Researcher: This site on CyaY, an iron-sulfur cluster assembly protein from Myxococcota, is a run of strands and loops rich in acidic and small polar residues. How does a nanobody grip a surface with so few large hydrophobic side chains?

Target: MERGRFAKLSSKALEHIDDWLGDLEHEDLDVDLAGDVLTLSFSDGGRFIINAHSAAGQIWMAANKDAWHFDYDEATDRWVASKNGDELMATVARTVGARLGQTITP

Starting nanobody: QVQLVESGGGLVQAGGSLRLSCAASGFTVSSYIMAWYRQAPGKEREWVAAIIVVGGSTKYADSVKGRFTISRDNAKNTVYLQMNSLKPEDTAVYYCYVVLARAYWGQGTQVTVSA

Computed backbone of the complex, before any changes:
């Protein structure tokens, strides 16, 4: 994928997650998007990191003990982890929801 | 549980036709973008066609445009790939594909096109 197209698609994805999680206004979650790095800070001191890696053409995510490398899937307009097939938005919803003790949907 | 089962592959002469089926269970095919991929020996898996949720519009890789048609039958929860004017270059294992909370692949069906 061209770097300009990757930047556009990945920025759109990170901005979407920032807006979605920020709109929760959850007292135990702070969401900060700075450049191509999205940081989710929890009141217990934990952090999840989601960022665009332009050299790899991927969105990377680290949460708890796990990490994902998501590729953009043109066929479905989704970001999918090549190693296990996890979808980005569902993964964020699942991991953040588990941390906060509630179900959230993208 | 999510399952995708492809069928309809086989041996066909160049210029011939085949219709692939992907029977889905555990989700409703009309609710998600459904796609076909293929993988020839020694090559990366490549996208072939997709059918979109709203309006059922379709997209195709340049190499198959005008020859292949993706469709779905919502009552049978099944997606089809009609392959016409087949070429030896179309020889591959064909996979049905969907992304829900994660990506799911069928087991694949072999299509072999002889000269």
């Amino acid at each position: 994928m061209e770097r300009g197209r990757f930047a556009k698609l990945s920025s759109k994805a990170l901005e979407h997650i920032d807006d979605w999680l920020g709109d929760l206004e959850h007292e135990d979650l702070d969401v900060d998007l700075a450049g191509d790095v999205l940081t989710l800070s929890f009141s217990d001191g934990g952090r999840f990191i989601i960022n665009a890696h332009s050299a790899a053409g991927q969105i990377w995510m680290a949460a708890n003990k796990d990490a994902w490398h998501f590729d953009y899937d043109e066929a479905t307009d989704r970001w999918v982890a090549s190693k296990n097939g996890d979808e980005l938005m569902a993964t964020v919803a699942r991991t953040v929801g588990a941390r906060l003790g509630q179900t959230i949907t993208p | 549980q999510v399952q995708l089962v492809e069928s309809g592959g086989g041996l066909v002469q160049a210029g011939g036709s085949l219709r692939l089926s992907c029977a889905a269970s555990g989700f409703t095919v009309s609710s998600y973008i459904m796609a076909w991929y293929r993988q020839a020996p020694g090559k990366e898996r490549e996208w072939v066609a997709a059918i979109i949720v709203v309006g059922g519009s379709t997209k195709y890789a340049d190499s198959v445009k005008g020859r292949f048609t993706i469709s779905r039958d919502n009552a049978k929860n099944t997606v089809y790939l009609q392959m016409n004017s087949l070429k030896p270059e179309d020889t591959a294992v064909y996979y049905c594909y969907v992304v829900l909370a994660r990506a799911y692949w069928g087991q694949g069906t072999q299509v072999t096109v002889s000269a």

Modeller: Every structure and outcome here is computed, and none is measured. Numbering runs sequentially along each chain, without an antibody scheme.

The binder's CDR3 pairs backbone to backbone with the target, Ala101 with Glu87 and Ala103 with Gly85, while its Arg102 hydrogen-bonds to the target's Asn84 backbone. The binder's Tyr37 and Tyr97 hydrogen-bond to the target's Asp73. Each step is compared with the template, the best design so far.

Researcher: Would you expect I33F+A103L to help this binder engage the target?

Modeller: No, it should hinder engagement. In the template, Ile33 of CDR1 rests against the target's Thr76, and Ala103 lies on its Gly85. The variant has no reliable placement. Added bulk may be responsible, but neither substitution can be singled out.

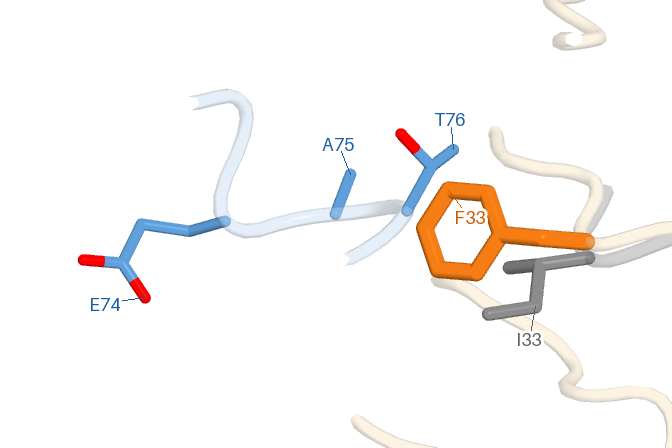
I33F, overlaid on the template's pose near target Glu74, Ala75 and Thr76, with the old side chain gray, the new one orange and target residues blue. Here and below, any dashes link polar atoms that lie close in one sampled model; some don't hold up in repeat predictions, and the text doesn't count them.

Researcher: In the model, does I33V+Y97R tighten or loosen the complex?

Modeller: It loosens the modelled complex, leaving the docking uncertain. Valine shortens the side chain facing the target's Thr76. Arginine could in principle pair with the target's Asp73, but it replaces a ring that both hydrogen-bonds there and packs against Asp73 and Thr76. Either loss could matter.

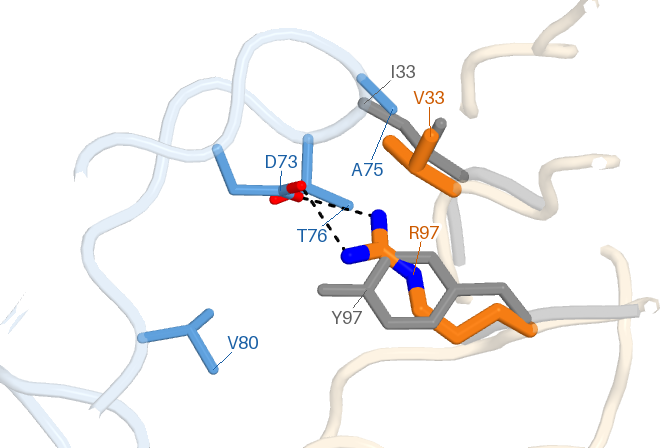
Y97R and I33V with target Asp73, Ala75, Thr76 and Val80.

Researcher: True or false: V99R makes the nanobody a weaker binder.

Modeller: True, it is predicted to be weaker. The binder's Val99 nestles among the target's Thr76, Arg78, Val80 and Glu87, whereas the arginine variant finds no dependable pose. A long, charged side chain probably fits poorly there, especially beside Arg78.

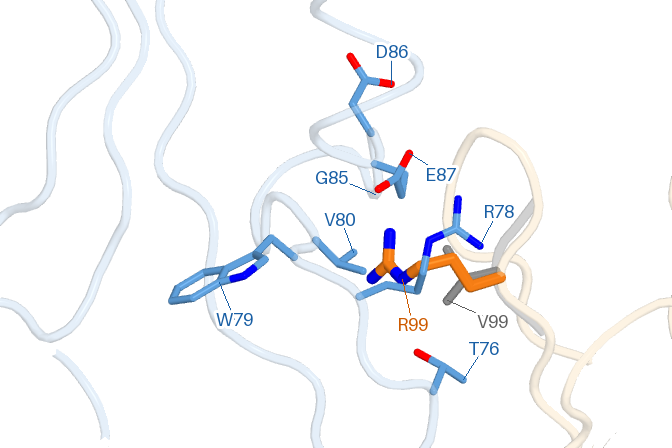
V99R, overlaid on the template's pose near target Thr76, Arg78, Val80 and Glu87.

Researcher: Should I33F+L100G help engagement?

Modeller: No, it is expected to hinder it. Phenylalanine enlarges the residue against the target's Thr76, while glycine removes a leucine that only grazes the target's Arg78 and Glu87 and may make CDR3 floppier. No convincing pose emerges, and the two effects cannot be separated.

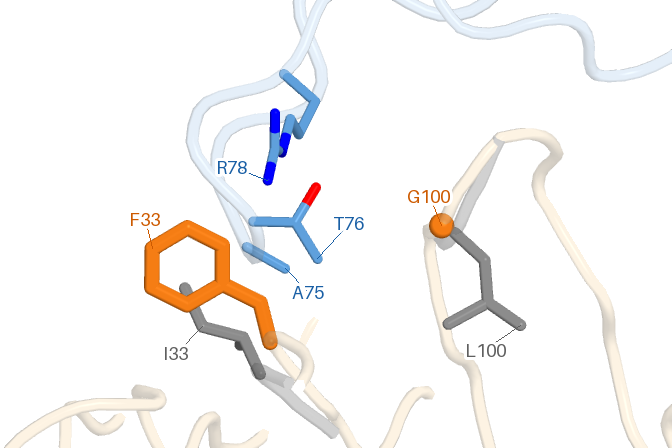
I33F and L100G with target Ala75, Thr76 and Arg78.

Researcher: Does V99Y tighten or loosen the complex?

Modeller: It loosens the predicted complex. Valine's packing gives way to an unresolved binding mode. Since neutral tyrosine fares poorly as well as arginine, size seems a likelier problem at this position than charge alone.

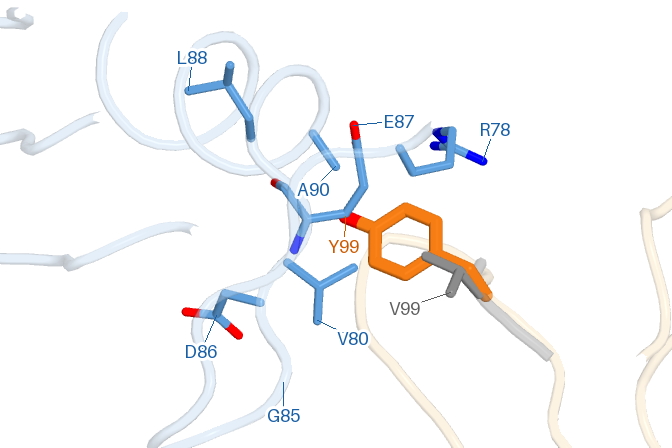
V99Y, overlaid on the template's pose near target Arg78, Val80 and Glu87.

Researcher: True or false: I52D weakens binding.

Modeller: False, predicted binding is stronger, and I52D joins the template. Neither isoleucine nor aspartate at this CDR2 position keeps steady contact with the target. Elsewhere, the binder's Leu100 gains a backbone hydrogen bond to the target's Arg78, so the benefit may be indirect.

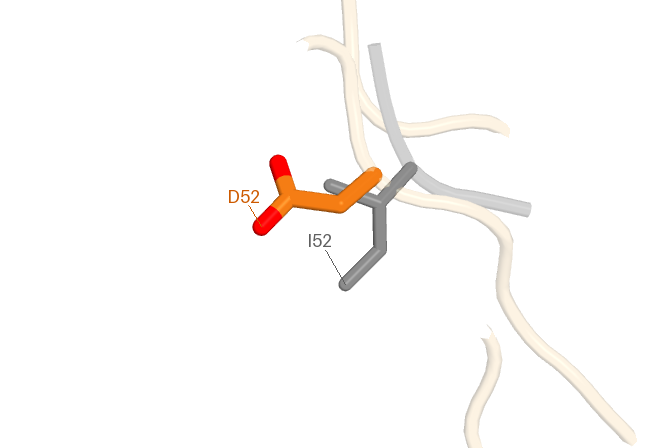
I52D, with no target residue close enough to be drawn.

Researcher: Would you expect K59R+A103R to help?

Modeller: Yes, it should help greatly, and both substitutions enter the template. In CDR2, Lys59 only brushes the target's Glu74, whereas Arg59 hydrogen-bonds to the backbone of Glu74 and Ala75. Arg103 keeps alanine's backbone pairing with the target's Gly85, packs against Val80 and Gly85, and adds a hydrogen bond to the Ser82 backbone.

Arginine's reach and multiple donors suit exposed backbone carbonyls, which may explain the gain, though this step cannot divide the credit.

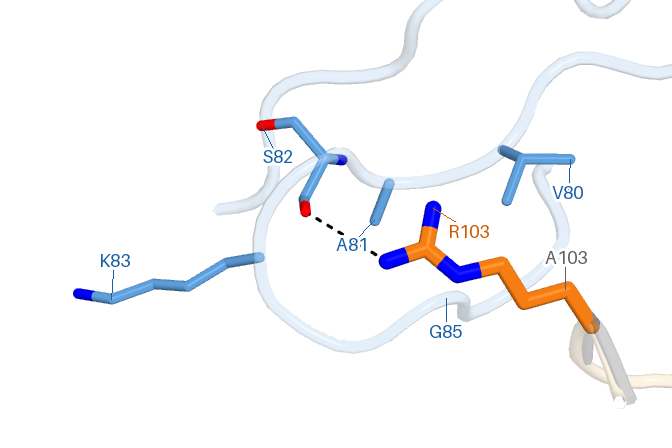
A103R with target Val80, Ser82 and Gly85.

Researcher: Does R103E tighten or loosen the complex?

Modeller: It loosens the modelled complex drastically, and no trustworthy pose remains. Glutamate cannot replace arginine as a donor to the target's Ser82 backbone, and its negative charge is probably unwelcome on this acidic surface.

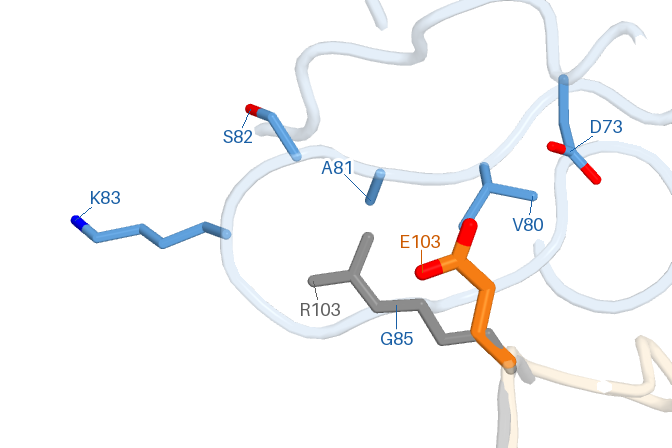
R103E, overlaid on the template's pose near target Val80, Ser82 and Gly85.

Researcher: True or false: L100T makes it a weaker binder.

Modeller: False, it is predicted to be stronger, so Thr100 is carried forward. Leucine's backbone hydrogen bond to the target's Arg78 disappears, and threonine only skims Arg78 and Glu87. The contacts do not explain the improvement.

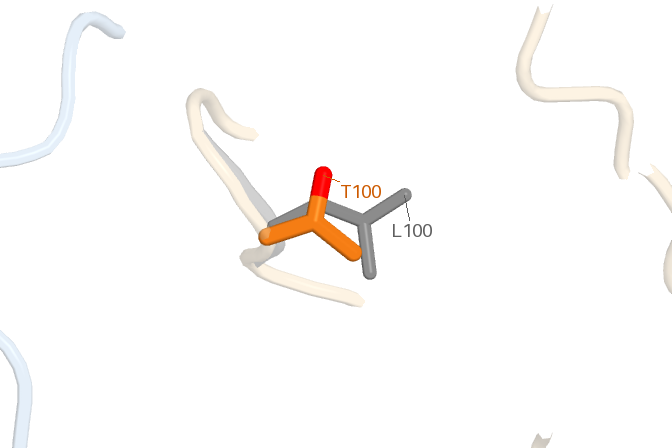
L100T, with no target residue close enough to be drawn.

Researcher: Should I33S+R103A help engagement?

Modeller: No, it should hinder it severely. Ser33 still sits against the target's Thr76, though with less nonpolar surface than isoleucine. Ala103 retains the backbone pairing with the target's Gly85 but gives up arginine's packing and its hydrogen bond to Ser82. Both may contribute.

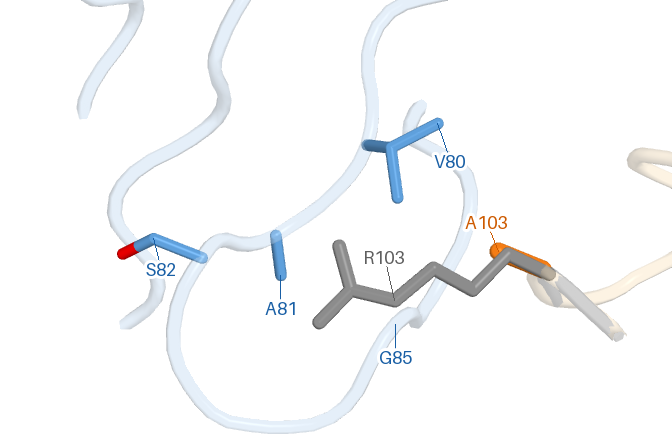
R103A with target Val80, Ala81, Ser82 and Gly85.

Researcher: Does Y32L+R102Q tighten or loosen the complex?

Modeller: It loosens the computed complex a great deal. The binder's residue 32 hardly reaches the target's Arg78 as either tyrosine or leucine. Gln102 loses arginine's hydrogen bond to the target's Asn84 backbone and has only glancing contact with Gly85, Asp86 and Glu87. That lost bond and charge are plausible causes, but R102Q is not isolated here.

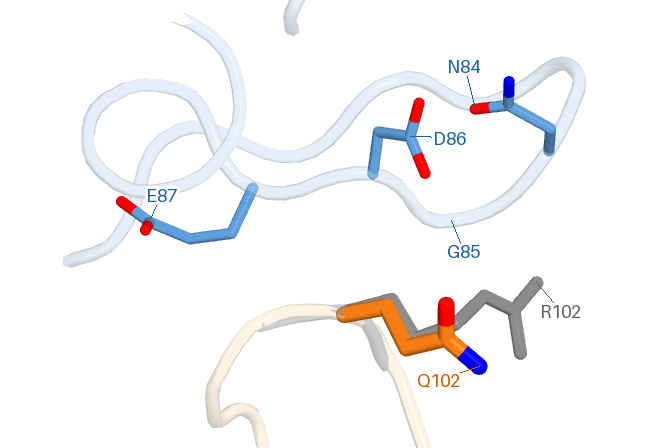
R102Q with target Asn84, Gly85, Asp86 and Glu87.

Researcher: True or false: R103A alone weakens binding.

Modeller: True, predicted binding is weaker. The backbone pairing with the target's Gly85 survives, but the packing on Val80 and Gly85 and the bond to Ser82 go. The binder's Thr100 gains a backbone hydrogen bond to the target's Arg78, and its Arg102 a salt bridge to Asp86, without making up the loss.

This shows that Arg103 contributes in its own right. The drop is smaller than with I33S+R103A, suggesting that Ile33 matters too.

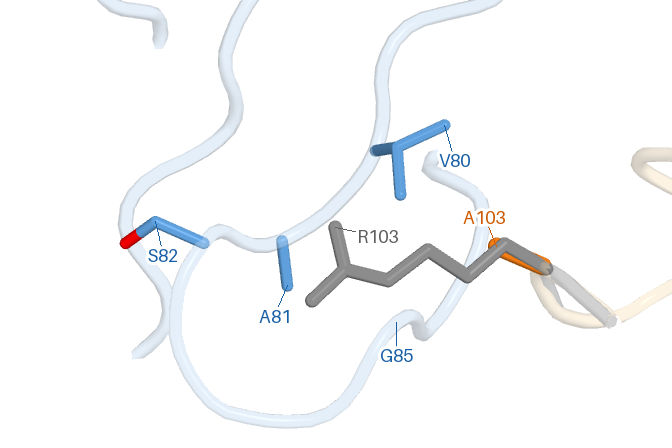
R103A with target Val80, Ala81, Ser82 and Gly85.

Researcher: Would you expect Y97L to help?

Modeller: No, it should hinder engagement sharply. Leucine has neither a hydroxyl to offer the target's Asp73 nor a flat ring to lay against Asp73 and Thr76, and the binder no longer docks convincingly. Hydrophobic bulk alone appears insufficient here.

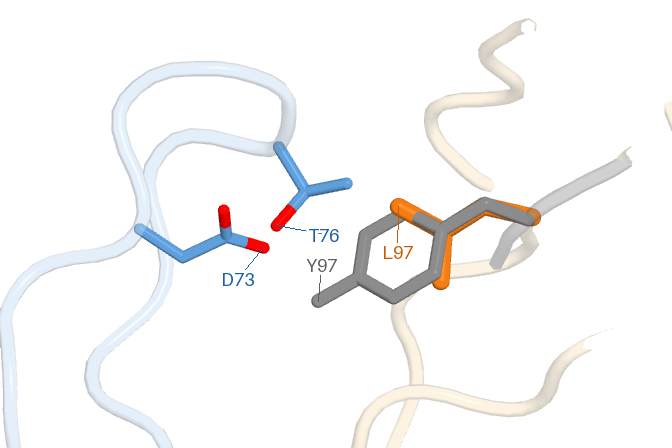
Y97L, overlaid on the template's pose near target Asp73 and Thr76.

Researcher: Does R59Y+V99L tighten or loosen the complex?

Modeller: It loosens the modelled complex greatly, with no settled pose. Tyrosine replaces the arginine that bonds to the target's Glu74 and Ala75 backbone, and leucine enlarges the valine packed among Thr76, Arg78, Val80 and Glu87. This fits the earlier trouble with larger residues at 99, although either substitution could be responsible.

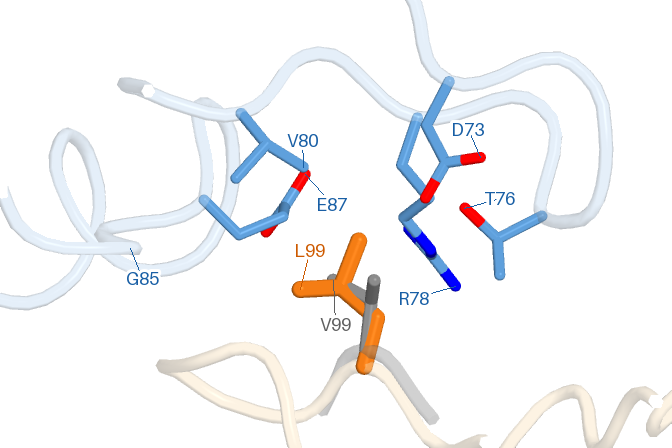
V99L with target Thr76, Arg78, Val80 and Glu87.

Researcher: True or false: Y32F makes it a weaker binder.

Modeller: False; predicted binding barely shifts, and the template keeps tyrosine. Both rings make only marginal contact with the target's Arg78, so this hydroxyl seems dispensable.

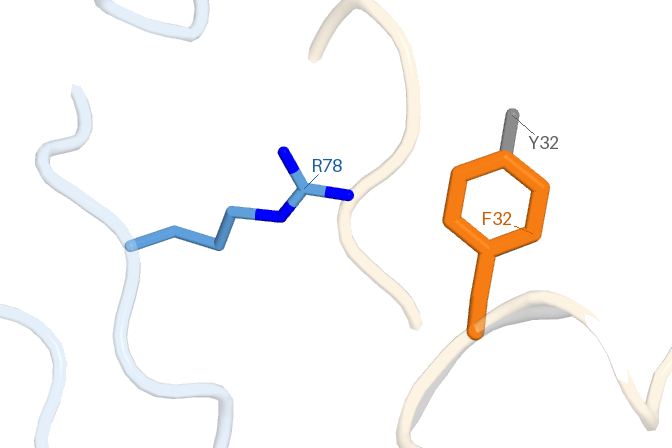
Y32F with target Arg78.

Researcher: Should Y97F help engagement?

Modeller: No, it is expected to hinder it greatly. Phe97 still packs against the target's Thr76 but loses both the hydrogen bond and the packing with Asp73. Only a hydroxyl is removed, so that group appears to anchor the ring to the carboxylate.

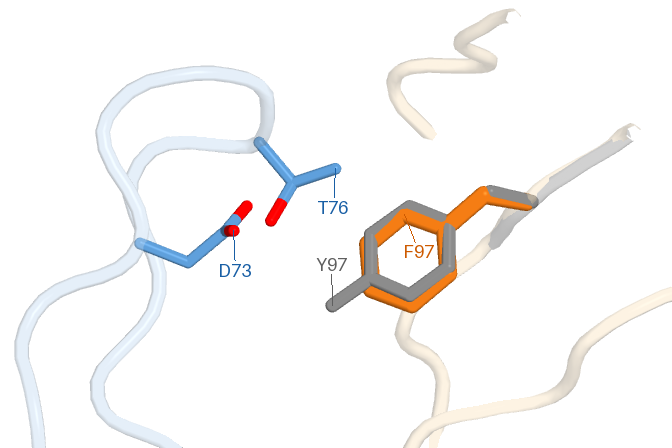
Y97F with target Asp73 and Thr76.

Researcher: Which design comes out best overall?

Modeller: The one carrying I52D+K59R+L100T+A103R. It is predicted to bind far better than the start, with a confidently modelled interface.

Final nanobody: QVQLVESGGGLVQAGGSLRLSCAASGFTVSSYIMAWYRQAPGKEREWVAAIDVVGGSTRYADSVKGRFTISRDNAKNTVYLQMNSLKPEDTAVYYCYVVTARRYWGQGTQVTVSA

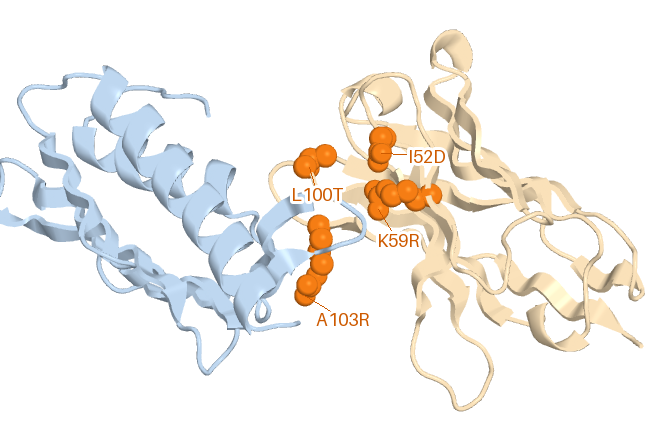
The whole final complex, with the target pale blue, the binder pale orange and side chains that differ from the start as orange spheres.

Researcher: So what does this target want from a binder?

Modeller: The predictions favor hydrogen-bond donors around compact packing. The binder's Tyr97 supplies a ring and a hydroxyl for the target's Asp73. Arginines at binder positions 59, 102 and 103 reach the target's backbone at Glu74 and Ala75, Asn84, and Ser82 respectively, with the clearest evidence for Arg103. The binder's Val99 and Ile33 provide modestly sized, branched hydrophobic side chains against the target's Thr76, while its residues 101 and 103 pair with the backbone of Glu87 and Gly85.

At the binder's periphery, the models prefer aspartate at 52 and threonine at 100, for unclear reasons, and accept either tyrosine or phenylalanine at 32. They argue against bulky residues at 99, losing the hydroxyl at 97, and trading Arg103 for alanine or, above all, glutamate.